Single-residue changes in a nanobody designed against a YdhG-like protein

The target was a YdhG-like domain-containing protein from Gammaproteobacteria.

Target sequence: MLRGAENSEMLREYYEILVTPEAKHALLYMIGWASTLKGYDCFPSSHGYIKDFRFLREDDCDFAFIPNQKWMLFYFRKPCLRLQKFSREEIFGRIPDVKENANGEFTVRLKSMSDVMRLANYIES

Starting nanobody, numbered sequentially: QLQLVESGGGLVQAGGSMRLSCAASRNISDLYMGWHRQAPGKQRELVAKILEELTFYADSVKGRFTISRDNTKNTVYLQMNSLKVEDTAVYYCAAEEPFREPFYWGQGTQVTVSS

Predicted starting complex, target first:
């Protein structure tokens, strides 16, 4: 598995997509946190139009994000919703500004390092 | 499950403008939407794509083409200005759902730029 060099190049592209210092710092914190998150295999991925970053628990993608210009669009994916901790009630109660999408998944715009720190604290709690 | 229908193509003189539309059969707010084109004898190439406010343009069209969307009408647009003969192609609307493949494709609309 060639994750080191290829991942560095892809993550540099994500850094360049983000145009605010706050979102760039948020990305760097996110990557550092994700690399230490127990139980998850985390990596950037590119296919079709989409450049994303995935958090896999075995074969289940519980979370992902897609870089935008001023935020990372973070997803609570369907597999995580099968875990008791990540119900609609808990997500909306713990994370501000969450939206539900047409596929029944939940999204939040992470604009700053503090947004990511709040998210990481919830996921690890 | 998703149908895409392009319209707005036709014949235009070089230097002119044209606007393509792509109507979707369902809500597109969560989708990457895009335009591709294929000239005779060439491979299909990406022209522009959009997710929310994030846009991307091929170098050959930057500054001349603008992609936009109207989520209330489930429609994506491609405004093409300062058209060149080299822009002559069949233009296809495409969509990709995050974390799912494959692309959904429209049937295409012909754009012909005459000198």
């Amino acid at each position: 598995m060639l994750r080191g060099a290829e991942n560095s190049e892809m993550l540099r592209e994500y850094y360049e997509i983000l145009v605010t210092p706050e979102a760039k710092h948020a990305l760097l914190y996110m990557i550092g946190w994700a690399s230490t998150l127990k139980g998850y295999d985390c990596f950037p991925s590119s296919h079709g139009y989409i450049k994303d970053f995935r958090f896999l628990r075995e074969d289940d993608c519980d979370f992902a994000f897609i870089p935008n210009q001023k935020w990372m669009l973070f997803y609570f994916r369907k597999p995580c919703l099968r875990l008791q901790k990540f119900s609609r009630e808990e997500i909306f109660g713990r994370i501000p500004d969450v939206k539900e999408n047409a596929n029944g998944e939940f999204t939040v715009r992470l604009k700053s390092m503090s947004d990511v720190m709040r998210l990481a604290n919830y996921i690890e709690s | 499950q998703l149908q895409l229908v392009e319209s707005g193509g036709g014949l235009v003189q070089a230097g002119g403008s044209m606007r393509l539309s792509c109507a979707a059969s369902r809500n597109i707010s969560d989708l990457y939407m895009g335009w591709h084109r294929q000239a005779p004898g060439k491979q299909r190439e990406l022209v522009a794509k959009i997710l929310e406010e994030l846009t991307f343009y091929a170098d050959s069209v930057k500054g001349r083409f603008t992609i936009s969307r109207d989520n209330t009408k489930n429609t994506v647009y491609l405004q093409m200005n300062s058209l060149k003969v080299e822009d002559t192609a069949v233009y296809y609307c495409a969509a990709e759902e995050p974390f799912r493949e494959p692309f959904y494709w429209g049937q295409g609309t012909q754009v012909t730029v005459s000198s």

All structures and effects reported here were computed, not measured.

The first step changed nanobody lysine 49 to threonine, in CDR2, and seemed not to matter for predicted binding. Lysine had rested against target Tyr49 and hydrogen-bonded to its backbone. Threonine made no lasting contact, suggesting that these interactions were dispensable. The starting design remained the current lead.

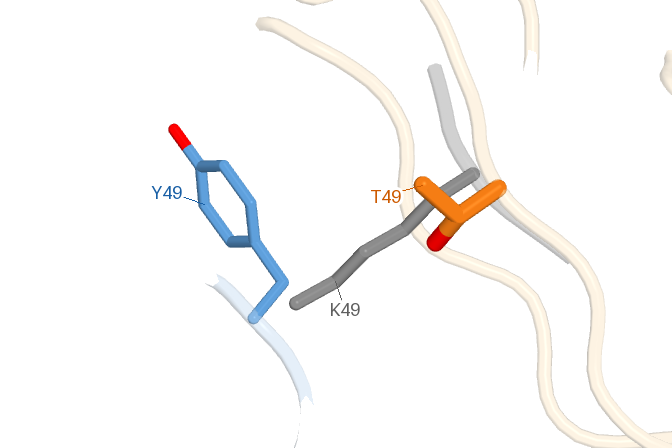
Lysine 49 (old side chain, gray) to threonine (new, orange), with target Tyr49 (blue). These views use one predicted model apiece and draw its polar contacts as dashes; a bond that most other predictions lack is treated as absent in the text.

Swapping phenylalanine 99 to isoleucine, in CDR3, impaired predicted binding. The ring had sat among target Asp52, Ala64, Ile66, Tyr75 and Arg77. The variant could not be placed reliably and was dropped; a smaller, branched side chain probably could not cover this broad patch.

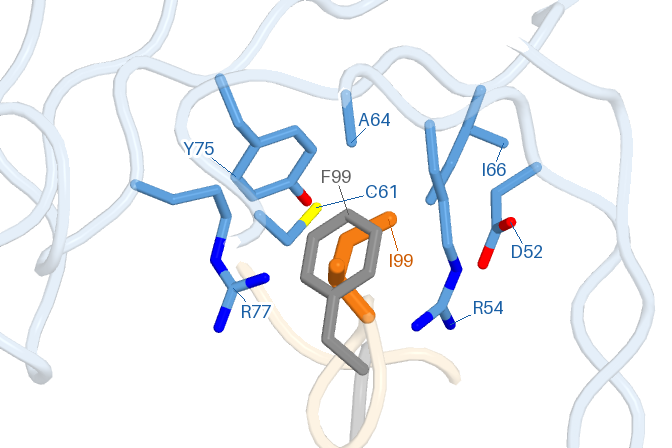
Phenylalanine 99 to isoleucine, with target residues including Asp52, Ile66, Tyr75 and Arg77.

When alanine 94 to leucine was modeled in CDR3, the complex was about as stable as before. Alanine had only grazed target Tyr49, and the larger leucine found no consistent partner. Nanobody Tyr32 and His36 lost their contacts with that tyrosine at no evident cost. Alanine was retained.

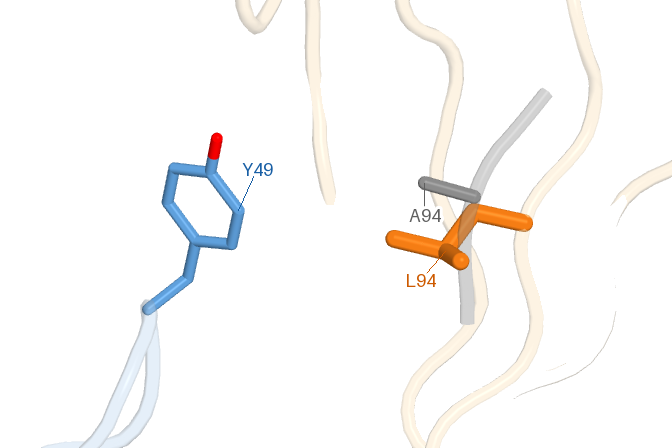
Alanine 94 to leucine, with target Tyr49.

Changing glutamate 101 to arginine, also in CDR3, appeared neutral for predicted binding and was not adopted. Both residues lay against target His47 and hydrogen-bonded to it, so the sign of the charge seemed unimportant.

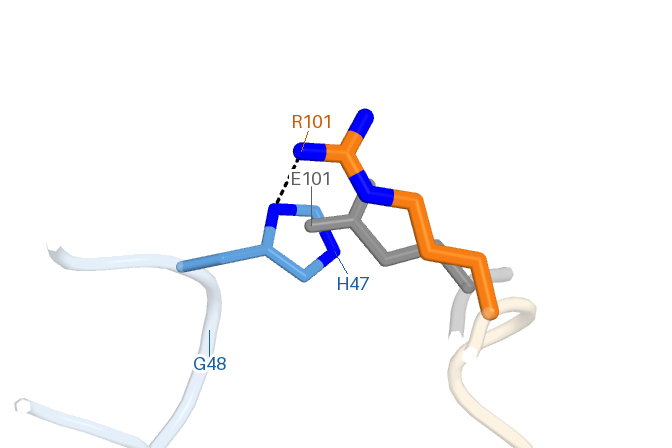
Glutamate 101 to arginine, with target His47 and Gly48.

Introduced into the current lead, glycine 34 to phenylalanine in CDR1 did not appreciably alter predicted binding. The new ring leaned on target Tyr49, which glycine had hardly reached, but the added contact brought no advantage and glycine stayed.

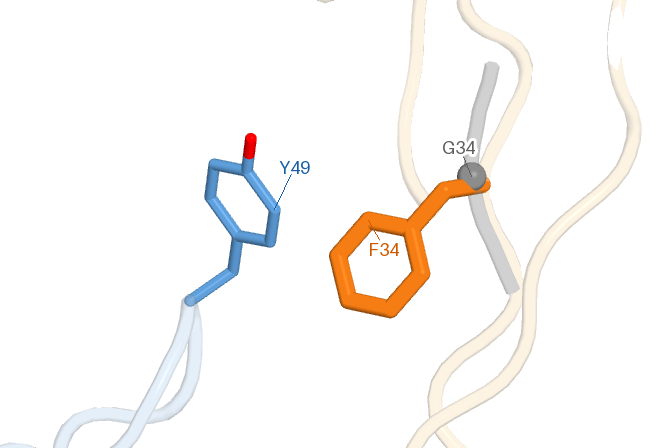
Glycine 34 to phenylalanine, with target Tyr49.

With proline 98 changed to methionine in CDR3, the modeled complex was strongly destabilized. Proline had fitted against target Ile50 and Ile66, whereas the variant had no dependable binding arrangement and was discarded. Proline restricts the backbone, and a long, flexible replacement may have unsettled the loop carrying nanobody Phe99.

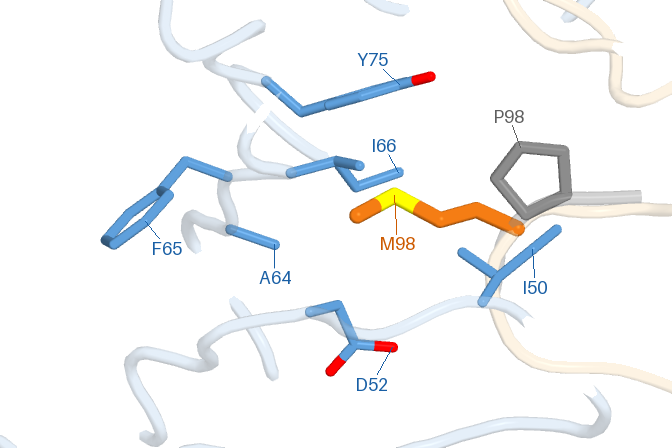
Proline 98 to methionine, with target residues including Ile50, Ile66 and Tyr75.

The next step, glutamate 53 to methionine in CDR2, seemed to make little difference to predicted binding. Glutamate had brushed target Gln69 and Trp71, while methionine settled against target Lys70 and Trp71. Nanobody Leu51 also gained a backbone hydrogen bond to target Asn68. These additions yielded no net benefit, and the change was left behind.

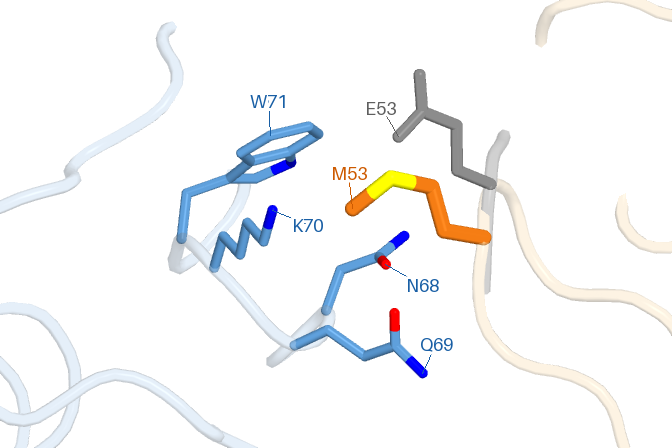
Glutamate 53 to methionine, with target Asn68, Gln69, Lys70 and Trp71.

Placed in CDR3 of the current lead, phenylalanine 99 to arginine weakened predicted binding and was rejected. The variant's position on the target was uncertain, so its contacts could not be read. A flexible, positive side chain plausibly suited neither the hydrophobic target residues Ala64 and Ile66 nor the nearby charge of target Arg77.

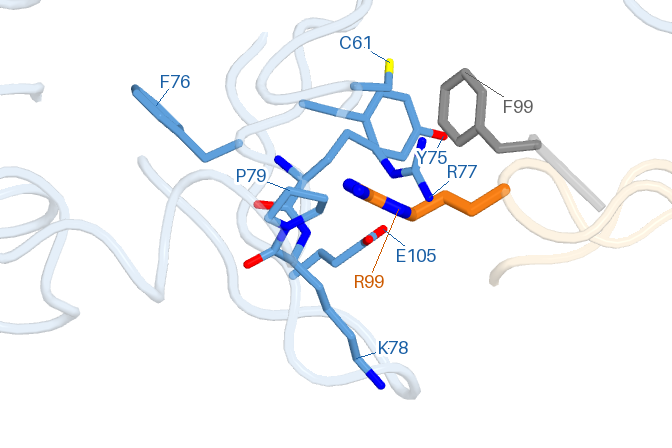
Phenylalanine 99 to arginine, laid onto the earlier design's pose, with target residues including Tyr75, Arg77 and Glu105.

When glutamate 96 to glutamine was modeled in CDR3, the complex was stabilized. Glutamate had touched target Gly48 and Ile50 and hydrogen-bonded to the backbone of target Tyr49. Glutamine kept the latter two interactions and added a hydrogen bond to the backbone of target His47. Its neutral amide can donate as well as accept hydrogen bonds, and may have been easier to bury than a carboxylate. Elsewhere, nanobody Tyr32 reached target Ile66, while nanobody Pro98 lost contact with target Ile50 and Ile66. This variant became the current lead.

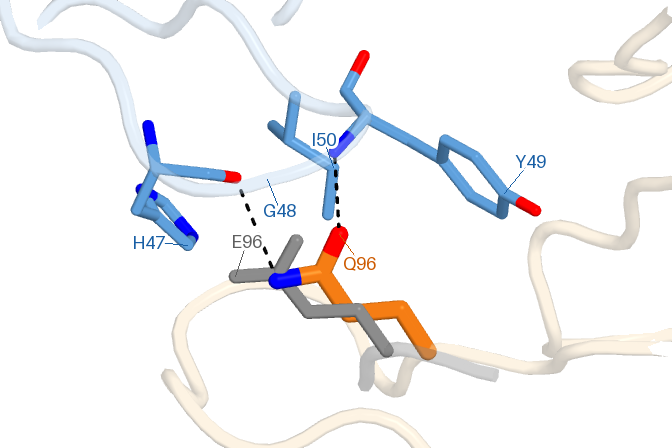
Glutamate 96 to glutamine, with target His47, Gly48, Tyr49 and Ile50.

Glycine 34 to phenylalanine, repeated in CDR1 of the new lead, seemed to hurt predicted binding and was dropped. The ring again met target Tyr49, but nanobody Gln96 lost its hydrogen bond to that residue's backbone, and nanobody Phe103 left target Gly48. Bulk that had been tolerated earlier may have crowded the target loop once glutamine was present.

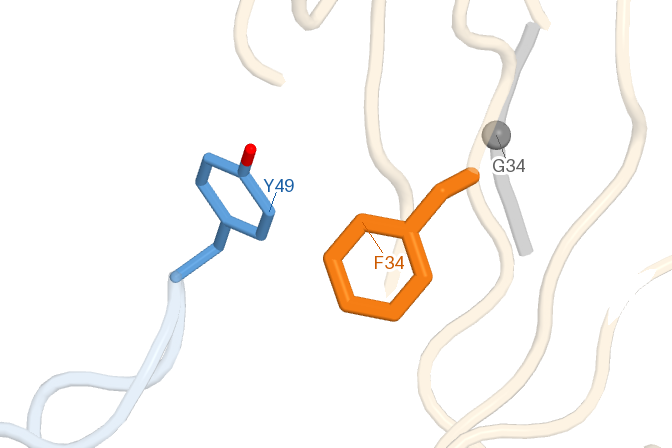
Glycine 34 to phenylalanine, beside target Tyr49.

Swapping lysine 49 to leucine in CDR2 left predicted binding essentially unaltered. Leucine preserved the packing against target Tyr49 without the backbone hydrogen bond, again suggesting that the lysine's amino group contributed little. The current lead stood.

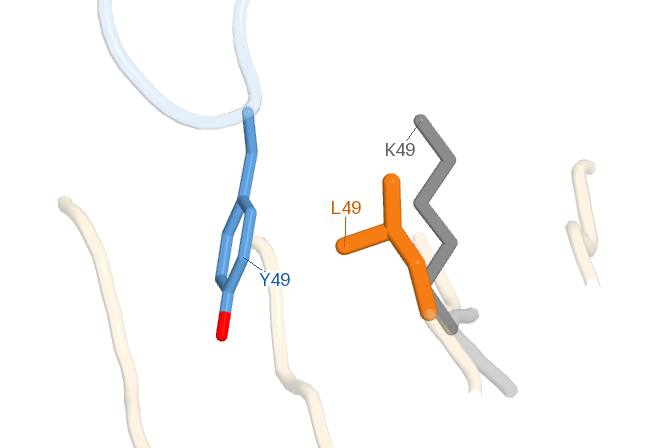
Lysine 49 to leucine, with target Tyr49.

With tyrosine 32 changed to isoleucine in CDR1, the modeled complex became more stable, and the change was carried forward. Tyrosine had contacted target Tyr49, Ile50 and Ile66 and hydrogen-bonded to target Tyr75; isoleucine touched only Ile50. Nanobody Lys49 now reached target Ile50, nanobody Phe99 met target His47, and the backbone of nanobody Leu54 bonded to target Asn68. However, nanobody His36 and Gln96 lost their hydrogen bonds to the target. The compact hydrophobic residue may have let the surfaces settle together differently, though the contacts alone did not explain the gain.

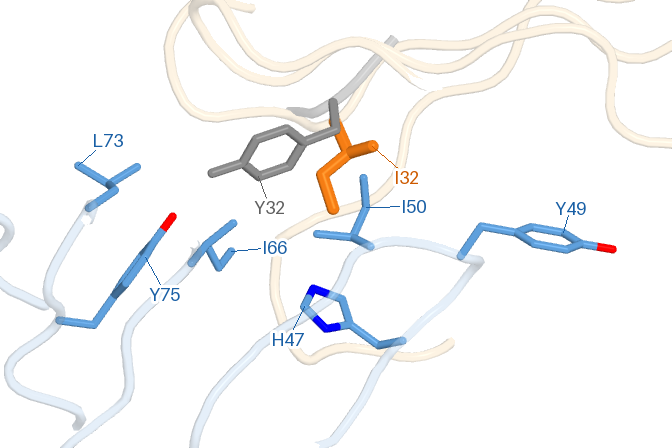
Tyrosine 32 to isoleucine, with target residues including Tyr49, Ile50, Ile66 and Tyr75.

Changing glutamate 52 to threonine in CDR2 appeared to hurt predicted binding severely. Glutamate had formed a salt bridge with target Arg109, hydrogen-bonded to target Trp71 and lain against target Leu73. Threonine offered only a hydrogen bond to target Asn68, probably being too short to reach the original partners. Glutamate was kept.

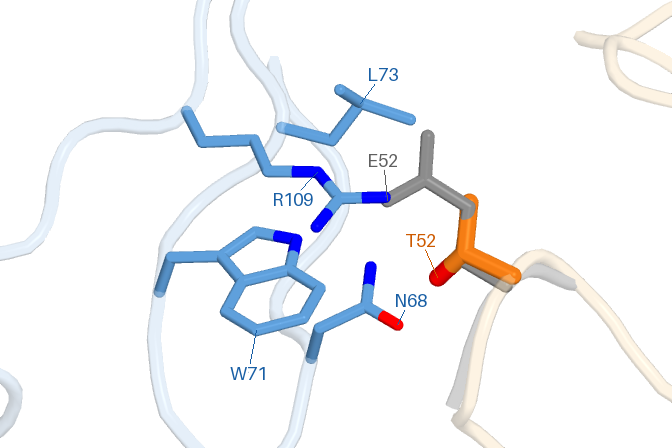
Glutamate 52 to threonine, with target Asn68, Trp71, Leu73 and Arg109.

Introduced into CDR3, glutamate 101 to aspartate had little effect on predicted binding and was not kept. In the current lead this glutamate no longer engaged the target consistently, and neither did the shorter acid.

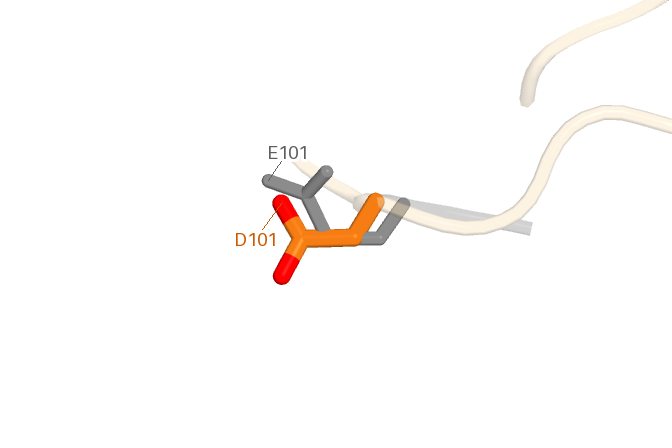
Glutamate 101 to aspartate, with no target residue close enough to be drawn.

When aspartate 30 to glutamate was modeled in CDR1, the stability of the complex was largely unaffected. The longer side chain stayed against target Asn101 but lost the hydrogen bond to the backbone of target Ala102, which therefore seemed of minor importance. Aspartate remained.

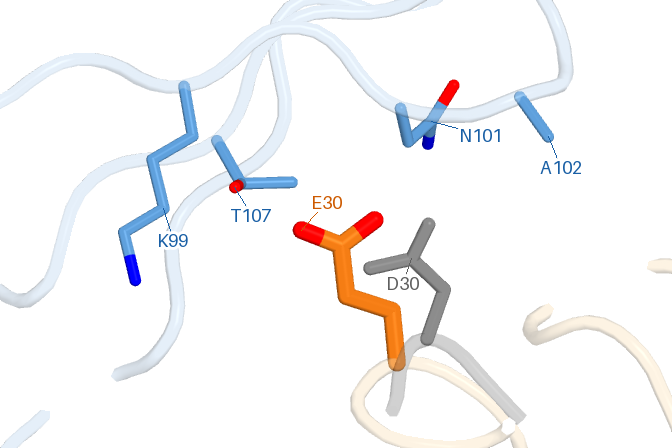
Aspartate 30 to glutamate, with target Lys99, Asn101, Ala102 and Thr107.

The following step, phenylalanine 56 to valine in CDR2, seemed to help predicted binding and gave a new current lead. Phenylalanine had made no persistent target contact, and valine only skimmed target Tyr49 and Ile50. The contacts did not account for the improvement; removing bulk at the interface edge may have helped indirectly.

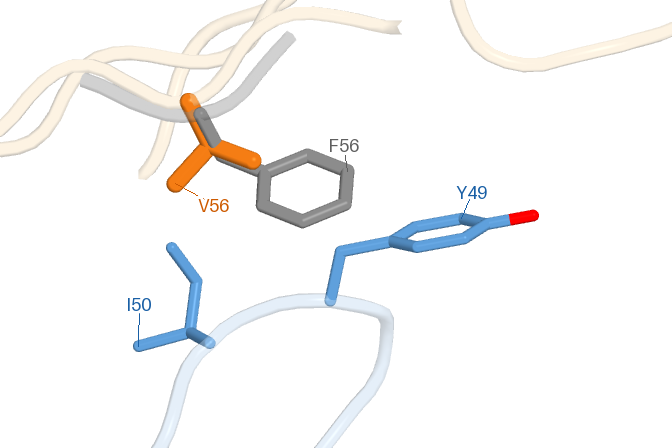
Phenylalanine 56 to valine, with target Tyr49 and Ile50.

Swapped into the current lead, glutamate 52 to glutamine in CDR2 left predicted binding about the same and was not adopted. Glutamine retained the contacts with target Trp71 and Leu73 and replaced the salt bridge to target Arg109 with a hydrogen bond. Set beside the threonine result, this suggested that reach and hydrogen bonding mattered more than charge.

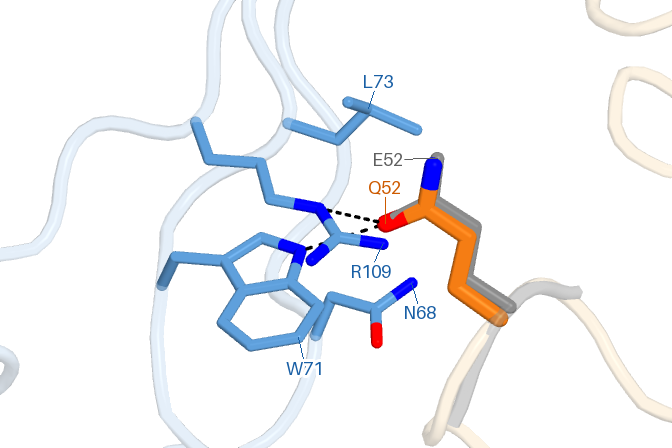
Glutamate 52 to glutamine, with target Asn68, Trp71, Leu73 and Arg109.

When phenylalanine 99 to tyrosine was modeled in CDR3, the complex was destabilized, and the change was rejected. Tyrosine kept all of phenylalanine's contacts and added a hydrogen bond to target Asp52, but nanobody Lys49 lost its packing against target Tyr49 and Ile50. Accommodating the hydroxyl may have shifted the binder, or cost more in lost hydration than the new bond repaid.

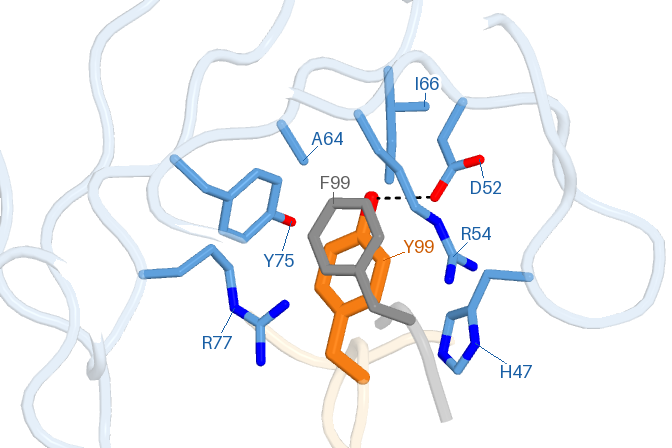
Phenylalanine 99 to tyrosine, with target residues including His47, Asp52, Ile66, Tyr75 and Arg77.

The best design overall combined glutamate 96 to glutamine, tyrosine 32 to isoleucine and phenylalanine 56 to valine. It was predicted to bind far better than the starting nanobody, with a confidently modeled interface.

Final sequence: QLQLVESGGGLVQAGGSMRLSCAASRNISDLIMGWHRQAPGKQRELVAKILEELTVYADSVKGRFTISRDNTKNTVYLQMNSLKVEDTAVYYCAAQEPFREPFYWGQGTQVTVSS

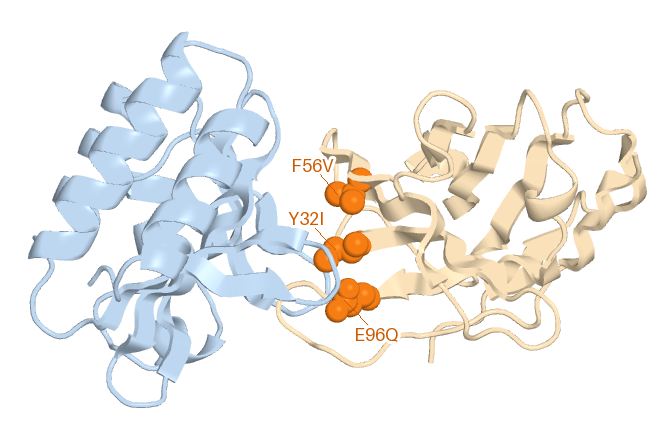
The final complex, with the target in pale blue, the nanobody in pale orange and the changed side chains as orange spheres.

Taken together, the predictions favored a binder anchored by Phe99, with an unsubstituted aromatic ring among target His47, Asp52, Ala64, Ile66, Tyr75 and Arg77, and preceded by proline at position 98. They also favored a long polar side chain, glutamate or glutamine, at binder position 52 to reach target Trp71, Leu73 and Arg109, while the neighboring CDR2 backbone bonded to target Asn68. Near target Tyr49 and Ile50, the binder did better with aliphatic side chains than aromatic ones at positions 32 and 56, and with a neutral amide at 96, although that amide's hydrogen bonds did not persist. Binder positions 30, 49, 53, 94 and 101 tolerated the replacements tried. The predictions disfavored isoleucine, arginine or tyrosine at binder position 99, methionine at 98, threonine at 52 and, with Gln96 in place, phenylalanine at 34.